# Fitting a minibinder to a charged helix and a strand edge on CopZ

A protein surface that mixes charged side chains with exposed backbone poses a chemical problem. Both interact well with water, so a binder must compensate for the water it displaces. The bacterial copper resistance protein CopZ presented such a site, where a helix rich in charged residues lay beside the edge of a β-sheet.

Target sequence: MKSVLKVEGMSCSHCVDKVEKFIGELDGVSSIDVSLENKTVTVEHDDKVKVDSIKEAIEDAGYDVVG

Starting minibinder, 94 residues: QNHNSGLRILIMVIFTDPNGKEKRFLLVIKEDGSFPVFPATGASKAPEIKKDLYEVFQEIVKSKEYKKVKESKKIKKVAKKYGFKPSVDMEVRQ

In silico complex, binder last:
């Protein structure tokens, strides 16, 4: 499965590291791609990972999921 | 059971090309001994590198040489095969 989330507040390369590490702690993630240019986080995952959990991980990293 | 103890060791491998572009790979070593390696930013279209790194990490996990991962000659050999400079960081989470 692939989830694409729109994220505000990501302004630097430090943001990429934080988002990758917070999402990577979820069981069932197989790929993470952070685009500062597109303001998106794209996650490939199995059906046991809920989108709300990905949103929570991004928000715990300090950024806002807007869509 | 559904333990929330989560991940124990996170290893980020960053391969940087001569132009400064990065391919990032995250290894997560879990309590059950599993260790998924997945492409992170910049690495989604590099399955051959992911496969080579997975094979190296199978050996590291079996030998339990986690403290030596930052100095791993095997990781440096993979980076050299593809023309990258390697950087490895390790975090322990409890």
């Amino acid at each position: 499965m692939k989830s694409v989330l729109k994220v505000e507040g990501m302004s630097c390369s430090h943001c990429v590291d934080k988002v990758e590490k917070f999402i990577g702690e979820l069981d069932g993630v197989s790929s993470i791609d952070v685009s500062l240019e597109n303001k998106t986080v794209t996650v490939e995952h199995d059906d046991k990972v809920k989108v709300d959990s990905i949103k929570e991980a991004i928000e715990d990293a300090g950024y806002d999921v807007v869509g | 059971q559904n333990h929330n103890s989560g991940l124990r060791i996170l290893i980020m491998v960053i391969f940087t090309d001569p132009n400064g572009k990065e391919k990032r790979f995250l290894l997560v070593i879990k309590e059950d001994g599993s260790f998924p390696v997945f492409p992170a930013t910049g690495a989604s279209k590099a399955p051959e590198i992911k496969k080579d790194l997975y094979e190296v990490f199978q050996e590291i996990v079996k030998s339990k040489e986690y403290k030596k991962v930052k100095e791993s000659k095997k990781i440096k050999k993979v980076a050299k095969k593809y023309g990258f400079k390697p950087s490895v960081d390790m975090e322990v989470r409890q």

All structures and binding changes described here were computed, and none was measured. Each mutant was made from the running best, initially the starting design, and compared with it. Mutations always refer to the binder.

## 1. p.Leu10Val

Binder Leu10, on the first strand, rested against target Lys21 and Glu25. Under the p.Leu10Val variant, interaction with the target was predicted to be strongly disfavoured. The mutant could not be placed reliably on CopZ, so its contacts were unknown. Valine may have been too short to reach the helix. The starting design was kept.

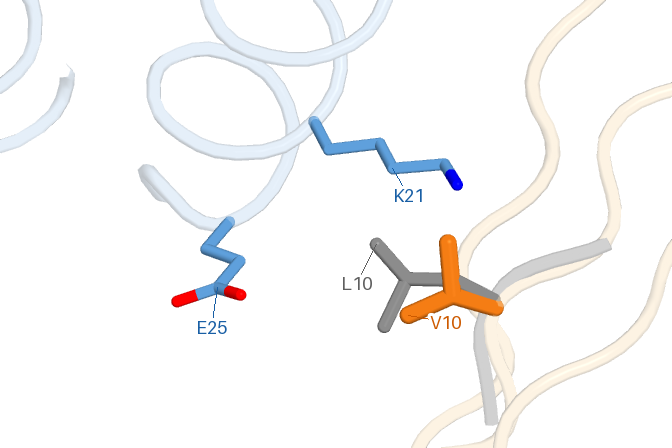
p.Leu10Val laid onto the earlier pose, with the old side chain gray, the new one orange, and target Lys21 and Glu25 blue. In every panel, a dashed line is a polar contact in that particular model; the text goes by what most predictions agree on, which may be fewer bonds.

## 2. p.Phe38Ile and p.Ser44Lys

Binder Phe38, on the third strand, covered target Gly24 and Val29 through Ile32, while binder Ser44, in a loop, grazed target Asp33. The pair greatly strengthened the predicted interaction and became part of the running best.

Ile38 retained those contacts except target Ser30. Lys44 formed a salt bridge with target Glu44, although it also approached the like charge of target Lys2. Elsewhere, binder Leu26 gained contact with target Lys21, and binder Thr41 lost target Val16. A better nonpolar fit, the new ion pair or both could have accounted for the gain.

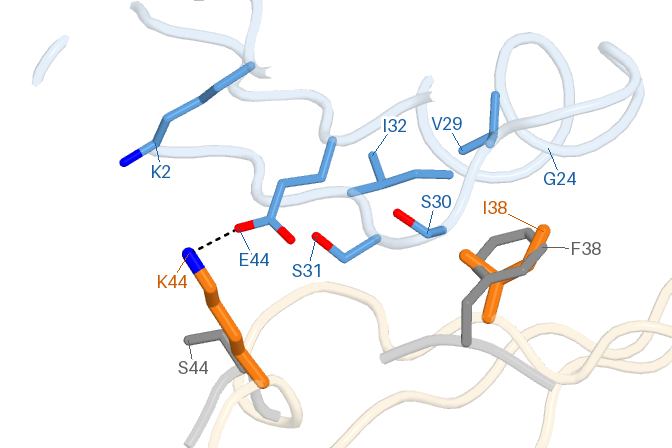
p.Phe38Ile and p.Ser44Lys with target Lys2, Gly24, Val29 through Ile32, and Glu44.

## 3. p.Leu10Asp and p.Lys44Met

Binder Leu10 lay against target Glu25, and binder Lys44 paired with target Glu44. Together, these mutations pushed predicted binding sharply downward, and neither was kept. Asp10 made no persistent contact, while Met44 traded the salt bridge for packing against target Ser31 and Asp33. A short carboxylate probably suited the acidic surroundings poorly, but its cost could not be separated from that of the lost ion pair.

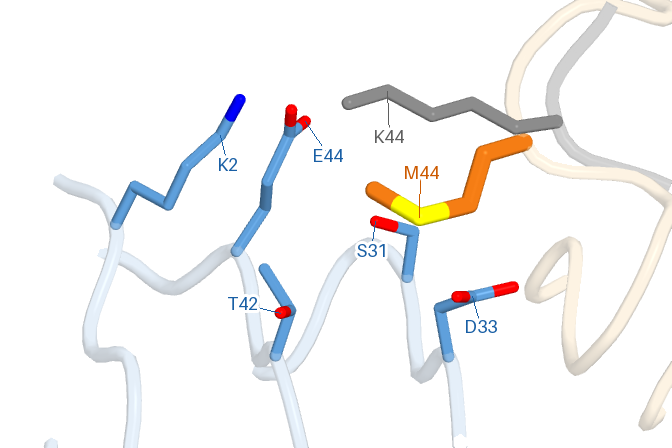
p.Lys44Met with target Lys2, Ser31, Asp33, Thr42 and Glu44.

## 4. p.Arg24Asp

Binder Arg24, on the second strand, formed salt bridges with target Asp17 and Glu20 and leaned on target Val16. The computed effect on affinity was severely detrimental, so arginine stayed. No dependable bound arrangement emerged. The likely cause was charge reversal, which would replace attraction to these carboxylates with repulsion.

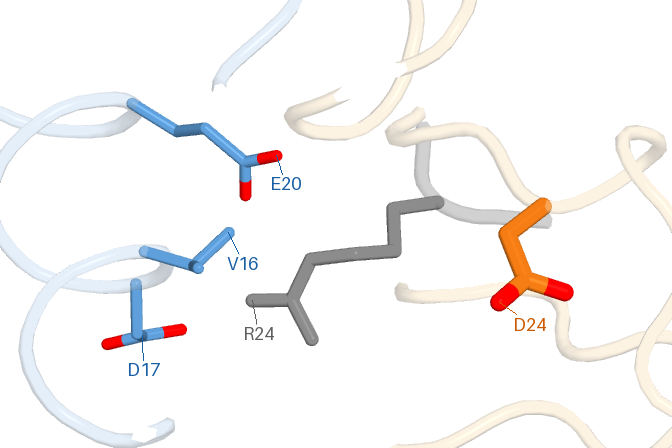
p.Arg24Asp laid onto the earlier pose beside target Val16, Asp17 and Glu20.

## 5. p.Leu26Asp and p.Pro39Thr

Binder Leu26, on the second strand, touched target Lys21 and Gly24, while binder Pro39, on the third, shared a backbone hydrogen bond with target Ile32. When both mutations were introduced into the running best, modelled binding declined steeply, and they were dropped. The geometry of the complex was uncertain. Burying a charge or losing proline's conformational restraint could each have contributed.

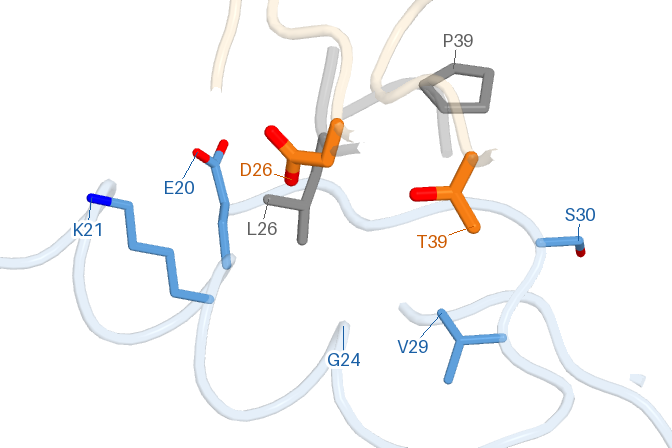
p.Leu26Asp and p.Pro39Thr laid onto the earlier pose near target Glu20, Lys21, Gly24, Val29 and Ser30.

## 6. p.Leu10Glu

Binder Leu10 presented a hydrocarbon surface to target Glu25. The effect of p.Leu10Glu on predicted binding was strongly negative, and leucine was retained. Glu10 still reached that residue, but brought a negative charge close to its carboxylate. Repulsion and the loss of nonpolar surface probably outweighed the remaining packing.

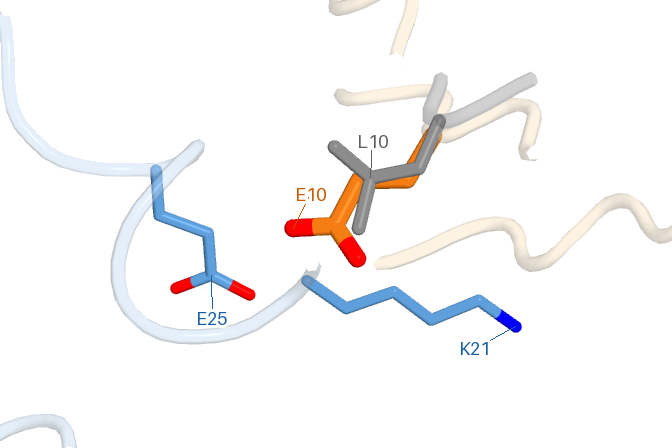
p.Leu10Glu beside target Lys21 and Glu25.

## 7. p.Leu26Met

Binder Leu26 sat over target Lys21 and Gly24. With p.Leu26Met, the modelled interaction was disfavoured, leaving the running best unchanged. Methionine kept these neighbours and added target Glu20, but binder Leu10 lost its packing against target Glu25, and binder Arg8 lost a hydrogen bond to that residue's backbone. The longer, more flexible chain may have gained its contact at the expense of the surrounding fit.

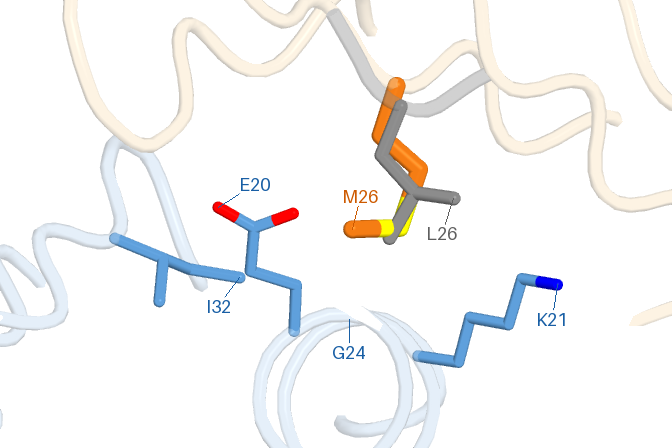
p.Leu26Met with target Glu20, Lys21, Gly24 and Ile32.

## 8. p.Thr41Val

Binder Thr41, on the third strand, formed hydrogen bonds with target Glu20 and the backbone of target Ile32 and Val34. The mutation greatly weakened the predicted interaction and was discarded. Val41 touched target Val34, but of the hydrogen bonds only the one from its backbone to target Glu20 survived. Because valine resembles threonine in shape, the result pointed to the hydroxyl as the organiser of this network.

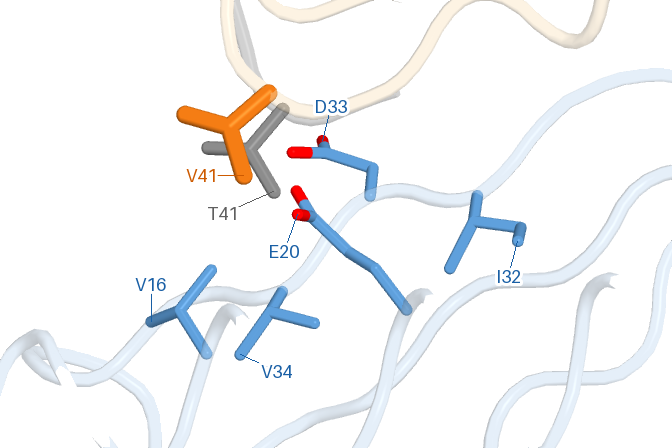
p.Thr41Val with target Val16, Glu20 and Ile32 through Val34.

## 9. p.Gln1Ser

Gln1, at the binder's amino terminus, had no lasting contact with CopZ. The mutation pushed predicted binding upward, and this mutant became the running best. Ser1 had no regular partner either, so the contacts did not explain the gain.

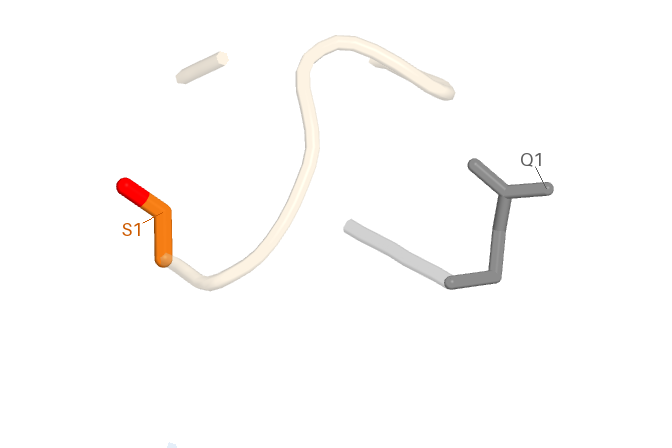
p.Gln1Ser with the old binder laid onto the new pose and no target residue close enough to draw.

## 10. p.Lys30Glu

Binder Lys30, on the second strand, formed a salt bridge with target Asp27. The expected effect on affinity was highly detrimental, and lysine stayed. Glu30 lost the bridge and only brushed target Glu25. Binder Arg8, Met12 and Arg93 also lost contacts with the helix, although binder Pro39 gained target Ser31. An added negative charge probably unsettled the binder along this acidic patch.

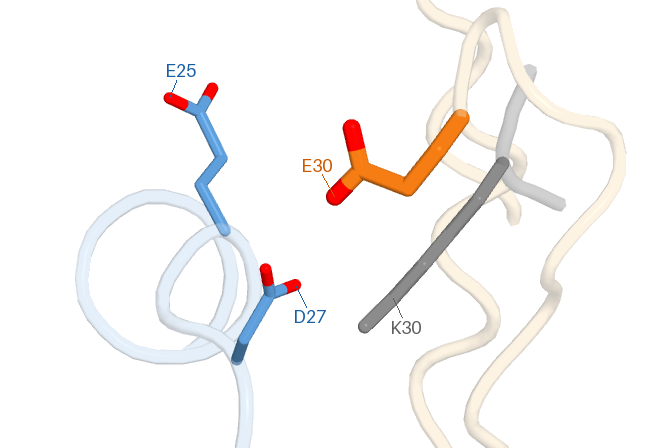
p.Lys30Glu beside target Glu25 and Asp27.

## 11. p.Leu27Ala

Binder Leu27 belonged to the second strand but did not consistently touch the target. When p.Leu27Ala was introduced, computed binding improved, and the mutation was carried forward. Ala27 likewise stayed clear of CopZ, and neighbouring binder Leu26 lost contact with target Gly24. The sheet may have adjusted subtly, but the contacts offered no clear explanation.

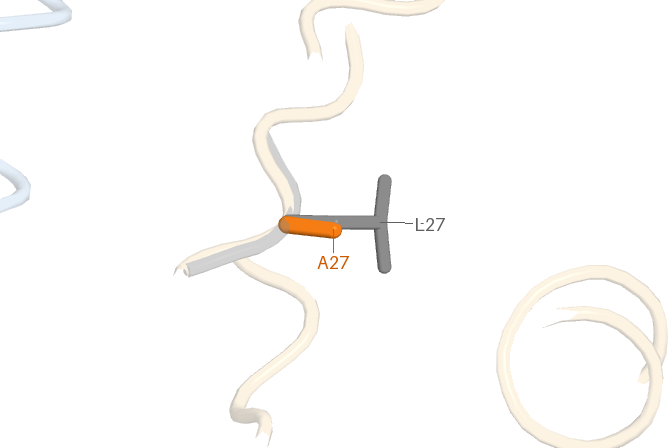
p.Leu27Ala, with no target residue near enough to show.

## 12. p.Asn2Ile

Binder Asn2, in the amino-terminal loop, lay against target Leu26. The predicted effect of p.Asn2Ile on binding was essentially neutral, so it was not adopted. Ile2 touched target Ala57 instead, suggesting that this loop could exchange partners at little cost or benefit.

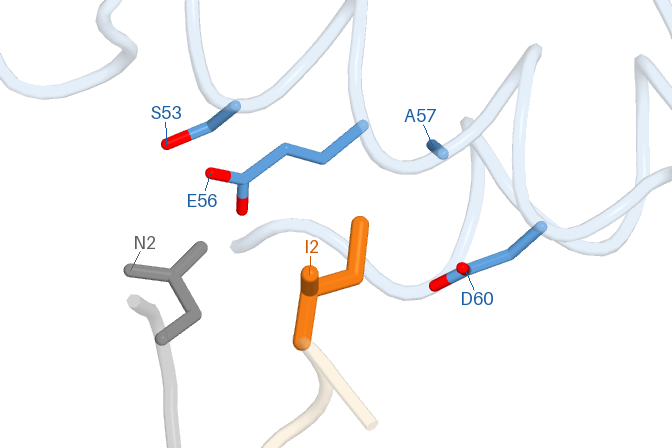
p.Asn2Ile with the old binder laid onto the new pose, near target Ser53, Glu56, Ala57 and Asp60.

## 13. p.Leu10Arg

In the running best, binder Leu10 contacted target Lys21 and Glu25. Under the p.Leu10Arg variant, the computed interaction was heavily disfavoured, and leucine remained. Arg10 formed a salt bridge with target Glu25 but no longer touched target Lys21. Taken with the valine and acidic mutants, this suggested that the position needed leucine's nonpolar bulk more than a complementary charge.

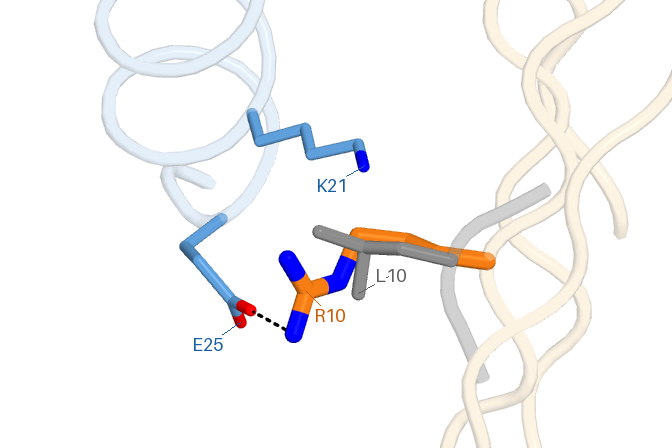
p.Leu10Arg beside target Lys21 and Glu25.

## 14. p.Asp89Trp

Binder Asp89, on the fourth strand, made an ion pair with target Lys21. The mutation weakened the modelled interaction and was set aside. Trp89 lay against target Asp17 and Lys21, while binder Met12 and Leu26 lost contact with that lysine. The large ring apparently could not repay the lost salt bridge and disturbed packing.

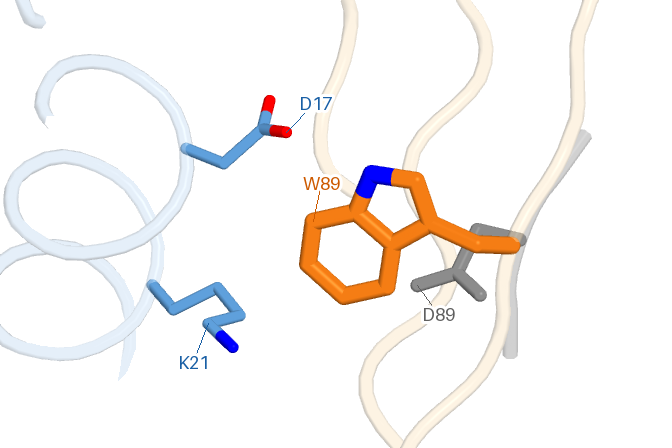
p.Asp89Trp beside target Asp17 and Lys21.

## 15. p.Asn4Met

Binder Asn4, in the amino-terminal loop, made only glancing contact with target Glu25. The mutation moved predicted binding in neither direction appreciably, and the running best stood. Met4 was just as marginal a neighbour, so it probably buried too little surface to matter.

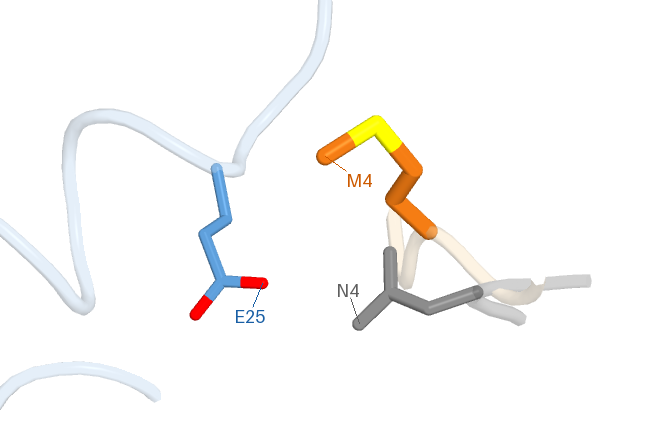
p.Asn4Met near target Glu25.

## 16. p.Ile38Tyr

Binder Ile38 nestled among target Gly24, Val29, Ser31 and Ile32. The predicted effect on affinity was strongly detrimental, so isoleucine was kept. On the target, Tyr38 gained a hydrogen bond to the Gly24 backbone and contact with Ser30, but lost Ser31 and Ile32. The long, polar-tipped ring seemed to fit between helix and strand less well than a compact aliphatic group.

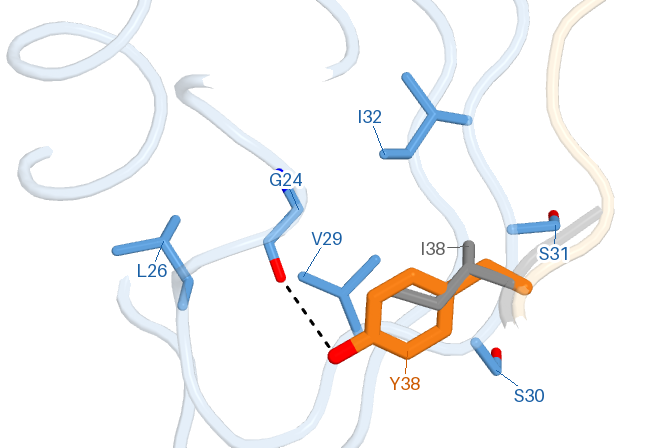
p.Ile38Tyr with target Gly24, Leu26 and Val29 through Ile32.

## 17. p.Lys30Arg and p.Ile38Tyr

Binder Lys30 paired with target Asp27, while binder Ile38 touched target Gly24, Val29, Ser31 and Ile32. The combined effect on modelled binding was strongly negative, and neither mutation was retained. Arg30 preserved the salt bridge and added a hydrogen bond to the backbone of target Glu25, while Tyr38 repeated its earlier contacts. Tyrosine alone had produced a large predicted loss, making it the likelier cause and leaving arginine's own effect unresolved.

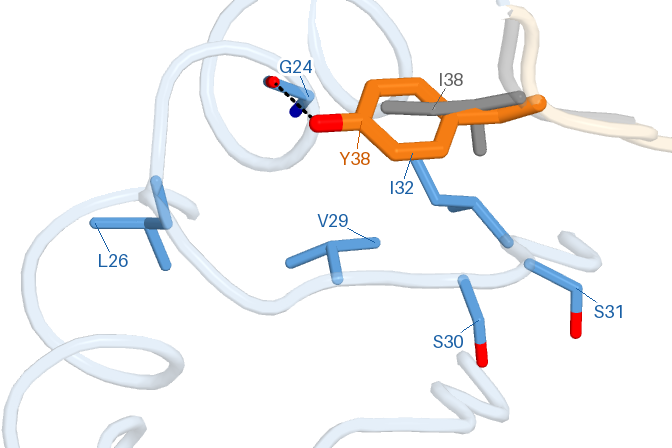
p.Ile38Tyr in the double mutant, with target Gly24, Leu26 and Val29 through Ile32.

## 18. p.Glu55Lys

Glu55, on the binder's first helix, had no sustained target contact. When p.Glu55Lys was introduced, predicted binding held about steady, and the mutation was not kept. Lys55 also found no partner, suggesting that added positive charge offered little away from the interface.

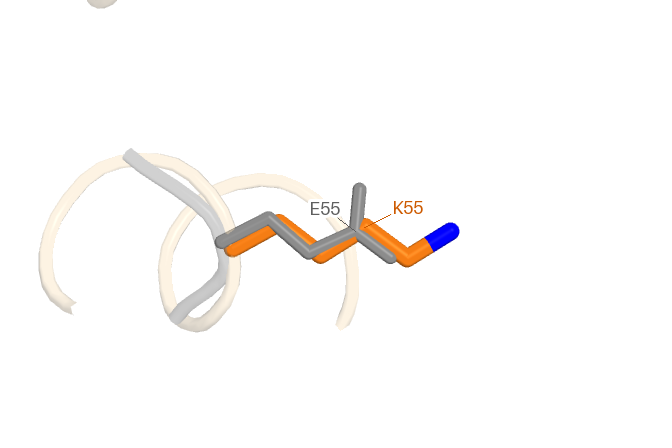
p.Glu55Lys, with no target residue close enough to draw.

## The final design and what CopZ asked of it

Mutant 11 was the overall best, carrying p.Gln1Ser, p.Leu27Ala, p.Phe38Ile and p.Ser44Lys. Its predicted binding was far better than that of the starting design, and its interface was modelled with confidence.

Final sequence: SNHNSGLRILIMVIFTDPNGKEKRFLAVIKEDGSFPVIPATGAKKAPEIKKDLYEVFQEIVKSKEYKKVKESKKIKKVAKKYGFKPSVDMEVRQ

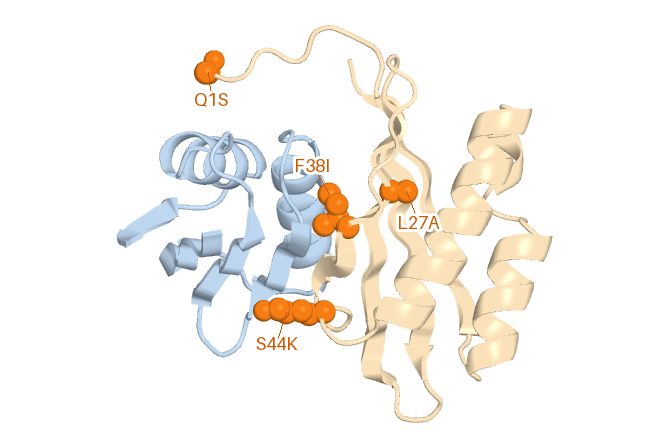
The final complex, with the target pale blue, the binder pale orange, and side chains that differ from the start as orange spheres.

The predictions favoured a nonpolar centre with closely fitted side chains. Binder Leu10, Met12 and Leu26 lay against the target helix, whose lysine and glutamate residues offered hydrocarbon stems as well as charged tips. Compact binder Ile38 fitted between that helix and the adjacent strand. At the strand edge, binder Pro39 and Thr41 paired with the backbone of target Ile32, and position 41 favoured a small side chain bearing a hydroxyl.

Around this centre, the predictions favoured locally matched charges. Positive binder residues met target acids: Arg24 with Asp17 and Glu20, Lys30 with Asp27, Arg93 with Glu25, and Lys44 with Glu44. Binder Asp89 and Glu91 answered target Lys21. Of these charged positions, only 24, 30 and 89 were tested singly.

The changes to avoid, according to the predictions, were shortening or charging binder Leu10, lengthening Leu26 to methionine, placing tyrosine at 38 or tryptophan at 89, removing the Thr41 hydroxyl, and reversing the charge at 24 or 30. Smaller residues at binder positions 1 and 27 were favoured for reasons the contacts did not reveal, while a new contact seldom compensated for disturbing an established one.